# Reading a minibinder interface, one trial at a time

The target is a heavy metal-binding domain-containing protein from Methanomassiliicoccales. The binder is a minibinder of 94 residues. Structures and binding effects here are all computed; none has been measured.

Target sequence: MIVTTTKEVPGRNYMIIGIAKGTGGGEERKKSVSEYCDEAISDLEDCARQMYADAVVAVSFSVTETGGEKHRRCQVLAYGTAVSFLDR

Starting design: SSAGARELGRQLERVARSKDPERAARRVADVLAGLKHDPELGQVGQFFEAKRDQPKALVYLIKQFAKSPSFLRRLSRALEENPEIGRRFEEAVQ

This is the structural model for those sequences.
Amino acid sequence: MIVTTTKEVPGRNYMIIGIAKGTGGGEERKKSVSEYCDEAISDLEDCARQMYADAVVAVSFSVTETGGEKHRRCQVLAYGTAVSFLDR
Amino acid sequence: SSAGARELGRQLERVARSKDPERAARRVADVLAGLKHDPELGQVGQFFEAKRDQPKALVYLIKQFAKSPSFLRRLSRALEENPEIGRRFEEAVQ
Repeated sequence: MIVTTTKEVPGRNYMIIGIAKGTGGGEERKKSVSEYCDEAISDLEDCARQMYADAVVAVSFSVTETGGEKHRRCQVLAYGTAVSFLDR
Repeated sequence: SSAGARELGRQLERVARSKDPERAARRVADVLAGLKHDPELGQVGQFFEAKRDQPKALVYLIKQFAKSPSFLRRLSRALEENPEIGRRFEEAVQ
């Protein structure tokens, strides 16, 4: 499945079918932000598969840190536009 | 109309809840593919034409459309403006 930050997949006609979302997160001492982003993308791909999407475009991340020094946590939301290709 | 759109929502929901939702969705898709030249629903018509052999995708999208007041209003308008498609739609959702 194509998952991209670009607004579209060049050369493909498509219909927007909805928003695909995924989350990742946990203690900052356990994983990097990049690793939590990978979790969020994996979850987003599962969401898009359940929608029968052909691709997810315009993908963005939102990263939030919470908690004090001792228990600092990272939360990641990945979201994008799920699309279905219209060419046979 | 608001009443026509609500009836369409109930009809699409029944398609998704039928005993054989994939077969029912294919019947509906065959009719709605006729809207591929409609100024507002052309992409929806193209989707139903392109995905006719992917019935799970058809069922999913019909479920989402049944929940969308804006889609249902556009569908109601399109079926009123295209009476033959509207008649075939009524037959397909039986």

The starting design sits on the target through its third and fourth helices and the loop between them. On helix 3, binder Q43 hydrogen-bonds to the backbone of target Y14 and packs on target M15 and L86. Binder Q46 and A50 also pack on target L86, binder F47 packs on target M15 and S84, and binder K51 forms a salt bridge with target D54. In the loop, binder R52 lies close to target R88, a residue of the same charge. On helix 4, binder K56 and A57 lean on target Y52, binder Y60 covers target M51 and Y52, and binder L61 meets target I17.

Each trial changes the running best, which is the starting design at first.

## Trial 1: A57I + Y60L

What happens when two helix 4 residues both become branched and aliphatic? In the running best, A57 is a small contact on target Y52, while Y60 lays an aromatic ring on target M51 and Y52.

Prediction: the double mutant ranks far worse, and the running best is unchanged. The model finds no placement it trusts, so the new contacts can't be read. Losing the aromatic ring at 60 may be part of the cost.

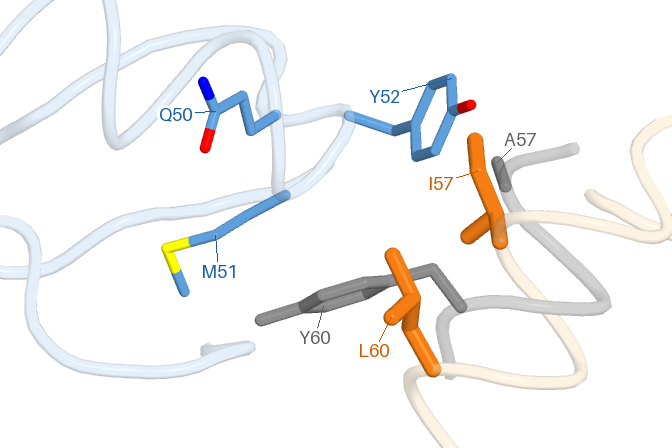
Close-up of A57I + Y60L, with the old side chains gray, the new ones orange and target residues Q50, M51 and Y52 blue. Only one of the repeated predictions is pictured each time, with dashes for its possible hydrogen bonds; the text counts only contacts that most of the models share.

## Trial 2: K56S + Y60L

Can helix 4 manage with a shorter residue at 56 and leucine at 60? K56 packs on target Y52, next to Y60 with its contacts to target M51 and Y52.

Prediction: computed binding goes down by a large margin, so neither mutation is kept. Again the predicted complex is too uncertain to show what S56 and L60 touch. Both replacements are smaller, which probably leaves target Y52 less covered.

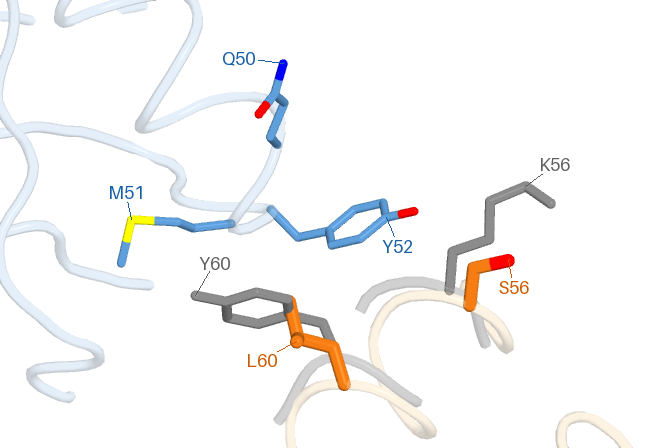
Close-up of K56S + Y60L, with target residues Q50, M51 and Y52.

## Trial 3: A57V + Y60M

Would a flexible methionine do the work of the tyrosine, with valine beside it? The residues replaced are the same as in trial 1: A57 against target Y52, and Y60 against target M51 and Y52.

Prediction: this pair is expected to be a much weaker binder, and the running best stands. No reliable pose emerges. Methionine is oily but not aromatic, so the loss of the ring is again a plausible factor, though V57 could share the blame.

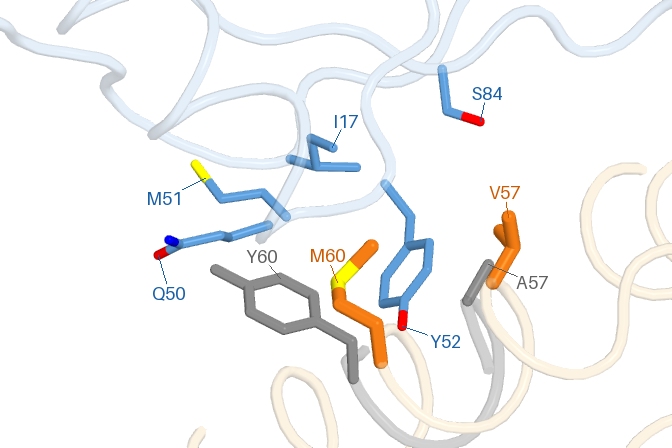
Close-up of A57V + Y60M, with target residues I17, Q50, M51, Y52 and S84.

## Trial 4: R52W + K56I

Does it help to trade two positive charges for oily side chains? R52, in the loop, sits near the like-charged target R88. K56, on helix 4, packs on target Y52.

Prediction: the variant ranks far worse and is dropped. Removing R52 also removes a like-charge neighbor of target R88, yet that brings no visible benefit. With no confident pose to inspect, the contacts don't explain the result, and the two mutations can't be separated.

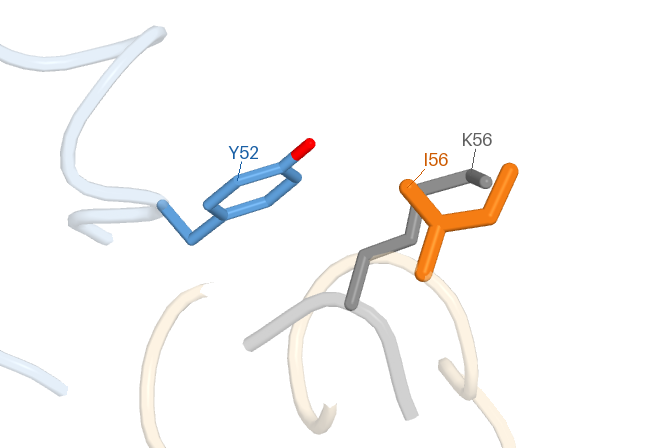
Close-up of K56I, with target residue Y52.

## Trial 5: Q46Y + A50D

How does the helix 3 surface facing target L86 respond to a large ring at 46 and an acid at 50? Both Q46 and A50 pack on that leucine in the running best.

Prediction: a much weaker binder is expected, and the running best remains as it was. The modelled position is not dependable enough to list new contacts. A negative charge at 50, facing an oily leucine, is one likely problem.

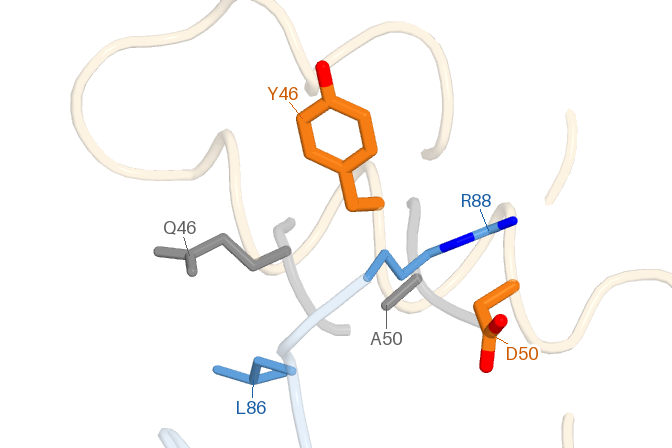
Close-up of Q46Y + A50D, with target residues L86 and R88.

## Trial 6: F47L + Y60W

What if one aromatic residue shrinks while another grows? F47, on helix 3, packs on target M15 and S84. Y60, on helix 4, packs on target M51 and Y52.

Prediction: computed binding goes up, and both mutations carry forward. W60 keeps the contacts with target M51 and Y52 and adds I17; L47 holds target M15 and swaps S84 for L86. Elsewhere, binder V44 and F65 now pack on target M15, while Q43 loses its contact there and its hydrogen bond to the backbone of Y14. The larger aromatic surface of W60 probably helps, but the pair was tested together.

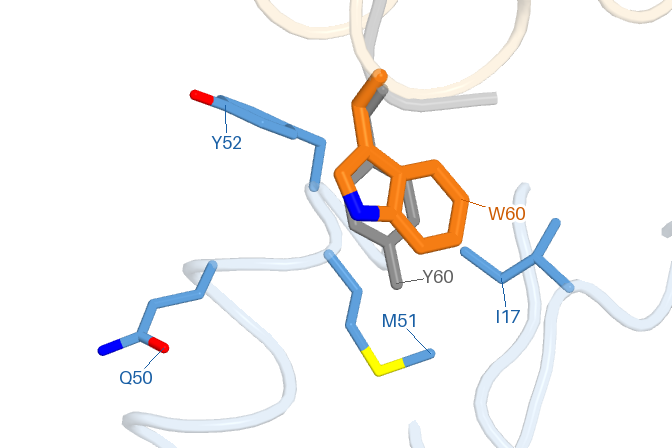
Close-up of Y60W, with target residues I17, Q50, M51 and Y52.

## Trial 7: A57L + F65M

Can helix 4 take a bigger residue at 57 and a non-aromatic one at 65? A57 rests on target Y52, and F65 now packs on target M15.

Prediction: the double mutant ranks far worse, leaving the running best in place. The model no longer places the binder with confidence. Leucine may be too bulky at 57, where isoleucine and valine also appeared in losing pairs, but F65M could equally be responsible.

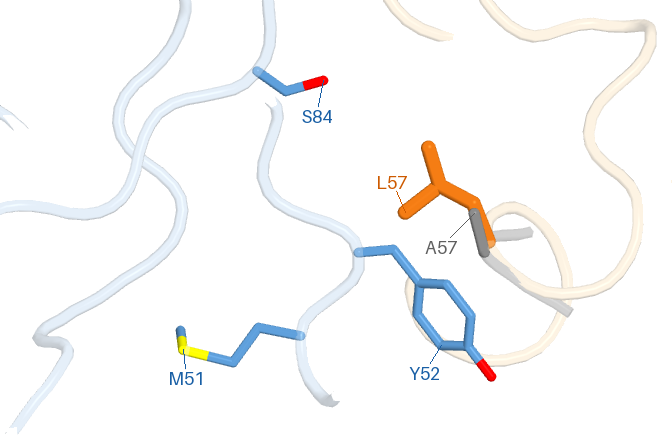
Close-up of A57L, with target residues M51, Y52 and S84.

## Trial 8: Q43K + L61Q

What do a positive charge on helix 3 and a polar residue on helix 4 do? Q43 packs on target L86, having lost its hydrogen bond in trial 6. L61 makes only a marginal contact with target I17.

Prediction: the pair is expected to be a stronger binder, and both mutations join the running best. K43 hydrogen-bonds to the backbone of target Y14 and still packs on L86. Q61 touches I17 as lightly as L61 did, and binder Q46 gains a hydrogen bond to target N13. The restored bond at 43 may contribute, though the trial doesn't isolate it.

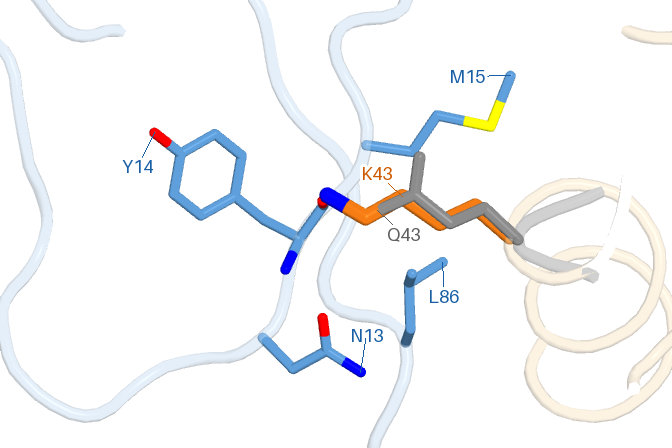
Close-up of Q43K, with target residues N13, Y14, M15 and L86.

## Trial 9: Q46M + L47F

Is a hydrogen bond at 46 worth more than an oily side chain? Q46 bonds to target N13 and packs on target L86. L47 packs on target M15 and L86, and this mutation returns it to the original phenylalanine.

Prediction: the variant ranks better, so M46 and F47 are carried forward. M46 gives up the bond to N13 but keeps L86, and F47 again packs on M15 and S84. Binder Q61 now packs on target M15 and I17, while V44 loses M15. Methionine's oily side chain probably suits L86 better than glutamine's polar one.

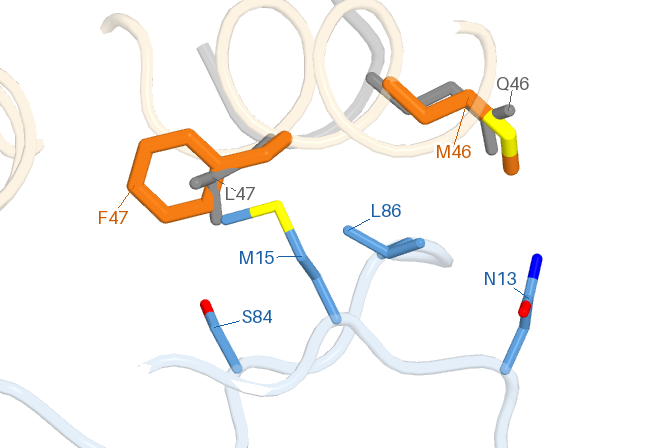
Close-up of Q46M + L47F, with target residues N13, M15, S84 and L86.

## Trial 10: A50G + A57P

What follows from removing the side chain at 50 and placing a rigid proline at 57? A50 packs on target L86, and A57 on target Y52.

Prediction: computed binding drops sharply, and the running best is retained. The binder moves to a different pose in which neither G50 nor P57 holds a lasting contact with the target. Glycine has no side chain to offer L86, which may weaken the original fit.

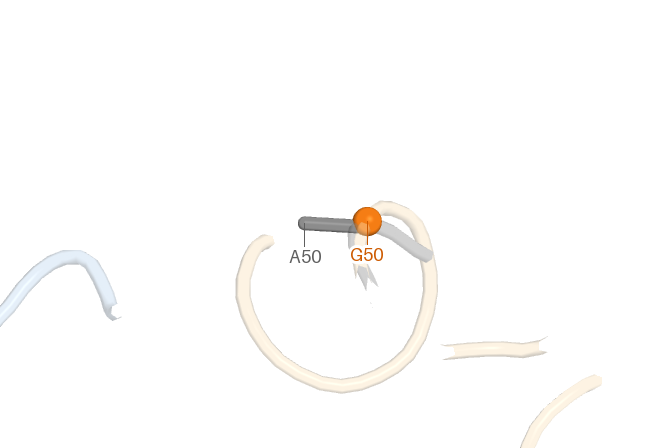
Close-up of A50G, with the old binder laid onto the new pose and no target residue close enough to be drawn.

## Trial 11: W60Y + Q61N

Do slightly smaller versions of two helix 4 residues serve as well? W60 packs on target I17, M51 and Y52, and Q61 on target M15 and I17.

Prediction: this variant ranks worse, so W60 and Q61 stay. Y60 keeps M51 and Y52 but loses I17, while N61 only grazes I17 and M51. The smaller side chains probably cover less of the target.

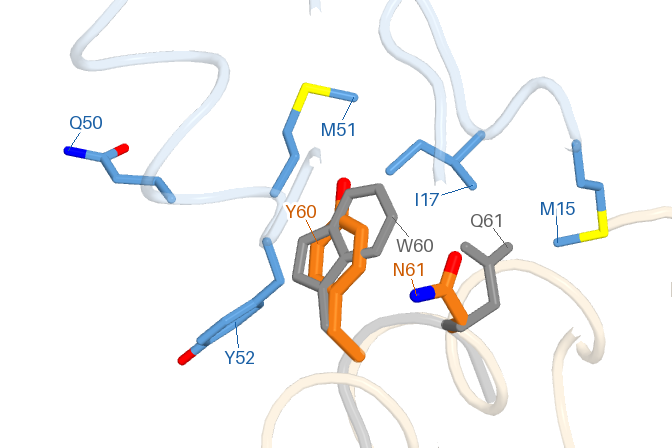
Close-up of W60Y + Q61N, with target residues M15, I17, Q50, M51 and Y52.

## Trial 12: A50Q + Q61N

Can a longer, polar residue at 50 earn its place, with asparagine again at 61? A50 packs on target L86, and Q61 on target M15 and I17.

Prediction: a much weaker binder is expected, and the running best doesn't change. Yet Q50 keeps L86 and adds hydrogen bonds to the backbone of target F85 and D87. N61 barely meets I17. The weakened contact at 61 may matter, but the contacts don't account for so large a drop.

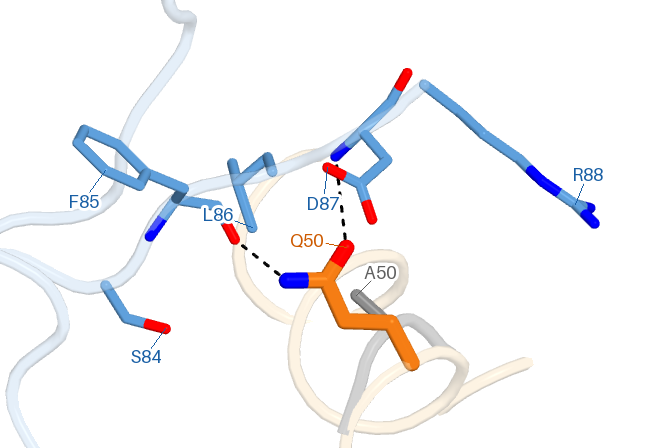
Close-up of A50Q, with target residues S84, F85, L86, D87 and R88.

## Trial 13: A50S + Q61N

And if the polar residue at 50 is small? The starting contacts are those of trial 12: A50 on target L86, Q61 on target M15 and I17.

Prediction: the pair ranks far worse and is set aside. S50 only brushes target F85 and L86, and N61 has just faint contact with M15, I17 and M51. Serine is more polar than alanine, a likely disadvantage beside L86.

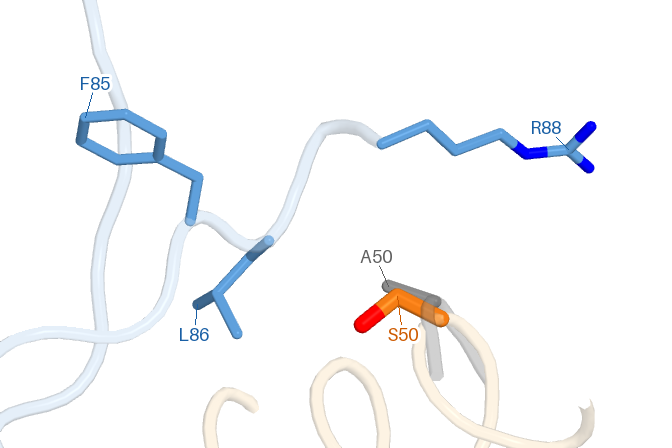
Close-up of A50S, with target residues F85, L86 and R88.

## Trial 14: K51R + A57P

Is arginine a fair substitute for lysine at 51 when proline sits at 57? K51 forms the salt bridge with target D54, and A57 packs on target Y52.

Prediction: computed binding goes down, so the running best holds. R51 keeps the salt bridge, hydrogen-bonds to target S84 and to the backbone of F85, and packs on R88. P57 still packs on Y52, and binder Q54 gains a hydrogen bond to R88, but A50 loses L86. Repulsion between R51 and the like-charged R88 may offset some of the gains.

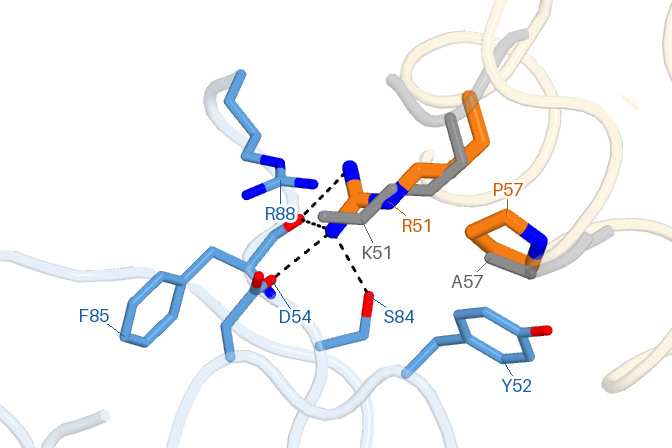
Close-up of K51R + A57P, with target residues Y52, D54, S84, F85 and R88.

## Trial 15: A50I + K56A

Does moving oily bulk from one helix to the other's partner position pay off? A50 packs on target L86, and K56 on target Y52.

Prediction: the double mutant ranks worse and isn't adopted. I50 packs on L86 and also R88, while A56 still packs on Y52. These contacts look no poorer than before, so they don't explain the loss.

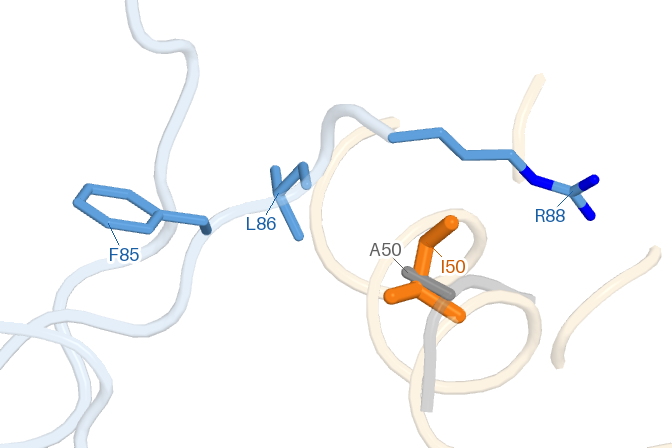
Close-up of A50I, with target residues F85, L86 and R88.

## Trial 16: K43R + K51L

What if one lysine keeps its charge as arginine and the other gives it up? K43 hydrogen-bonds to the backbone of target Y14 and packs on L86; K51 pairs with target D54.

Prediction: the variant is expected to be a much weaker binder, and both lysines remain. Its pose is not confident. Leucine can't form a salt bridge with D54, which is a probable cost, although K43R changed too.

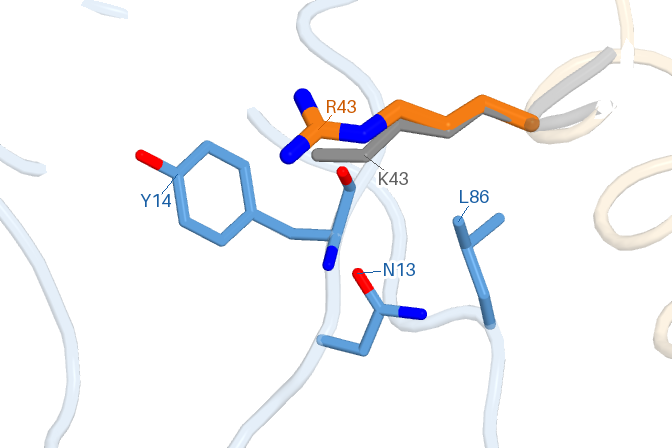
Close-up of K43R, laid onto the earlier design's pose, with target residues N13, Y14 and L86.

## Trial 17: A50G + K51R

Can arginine at 51 make up for an absent side chain at 50? A50 packs on target L86, and K51 holds its salt bridge with target D54.

Prediction: this pair ranks worse, and the running best is kept. R51 retains the salt bridge and adds hydrogen bonds to target S84 and the backbone of Y52, again close to the like-charged R88. G50 has only a faint contact with R88. The lost packing on L86 may outweigh what arginine adds.

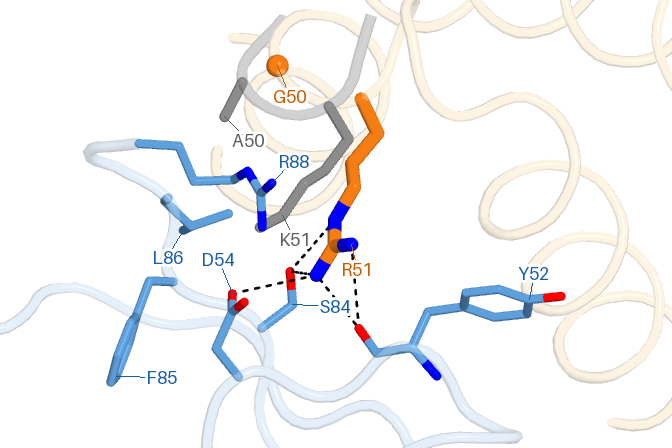
Close-up of A50G + K51R, with target residues Y52, D54, S84, F85, L86 and R88.

## The overall best

The best design is the one reached in trial 9. It differs from the start by Q43K, Q46M, Y60W and L61Q, with F47 restored, and is predicted to bind far more strongly than the start.

Final design: SSAGARELGRQLERVARSKDPERAARRVADVLAGLKHDPELGKVGMFFEAKRDQPKALVWQIKQFAKSPSFLRRLSRALEENPEIGRRFEEAVQ

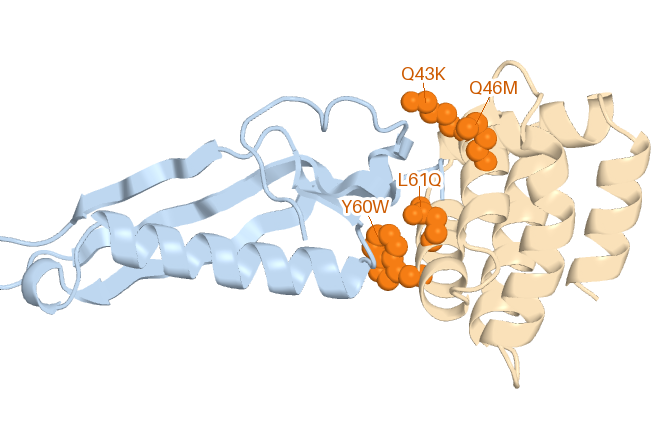
The whole final complex, with the target pale blue, the binder pale orange and the side chains that differ from the start shown as orange spheres.

## What this target wants from a binder

The predictions favor a broad aromatic residue at 60, over target I17, M51 and Y52. Tryptophan appears in a winning pair, while leucine, methionine and a return to tyrosine appear only in losing ones. Next to it, they favor a small residue at 57: alanine outlasts isoleucine, valine, leucine and proline, though never in a single-mutation test.

On helix 3, the surface facing target L86 favors methionine at 46 and alanine at 50. Glycine, serine, glutamine, aspartate and isoleucine at 50 all came in losing pairs, so extra contacts there are no guarantee of stronger predicted binding. Phenylalanine at 47 suits target M15 and S84, but leucine also appeared in a winning pair, so that preference is weak.

Positive charge belongs at 51, opposite target D54. Lysine is favored; arginine keeps the salt bridge but comes close to target R88, and leucine can't make the bridge. Lysine at 43 pairs a hydrogen bond to the backbone of target Y14 with packing on L86. Glutamine at 61 is favored over the shorter asparagine, and F65 is worth keeping against target M15, on the evidence of one paired trial.

The things to avoid, then, are losing the ring at 60, adding bulk at 57, altering alanine at 50 and removing the charge at 51. Because every trial changed two residues, these remain patterns in predictions, and single mutations would be the way to separate them.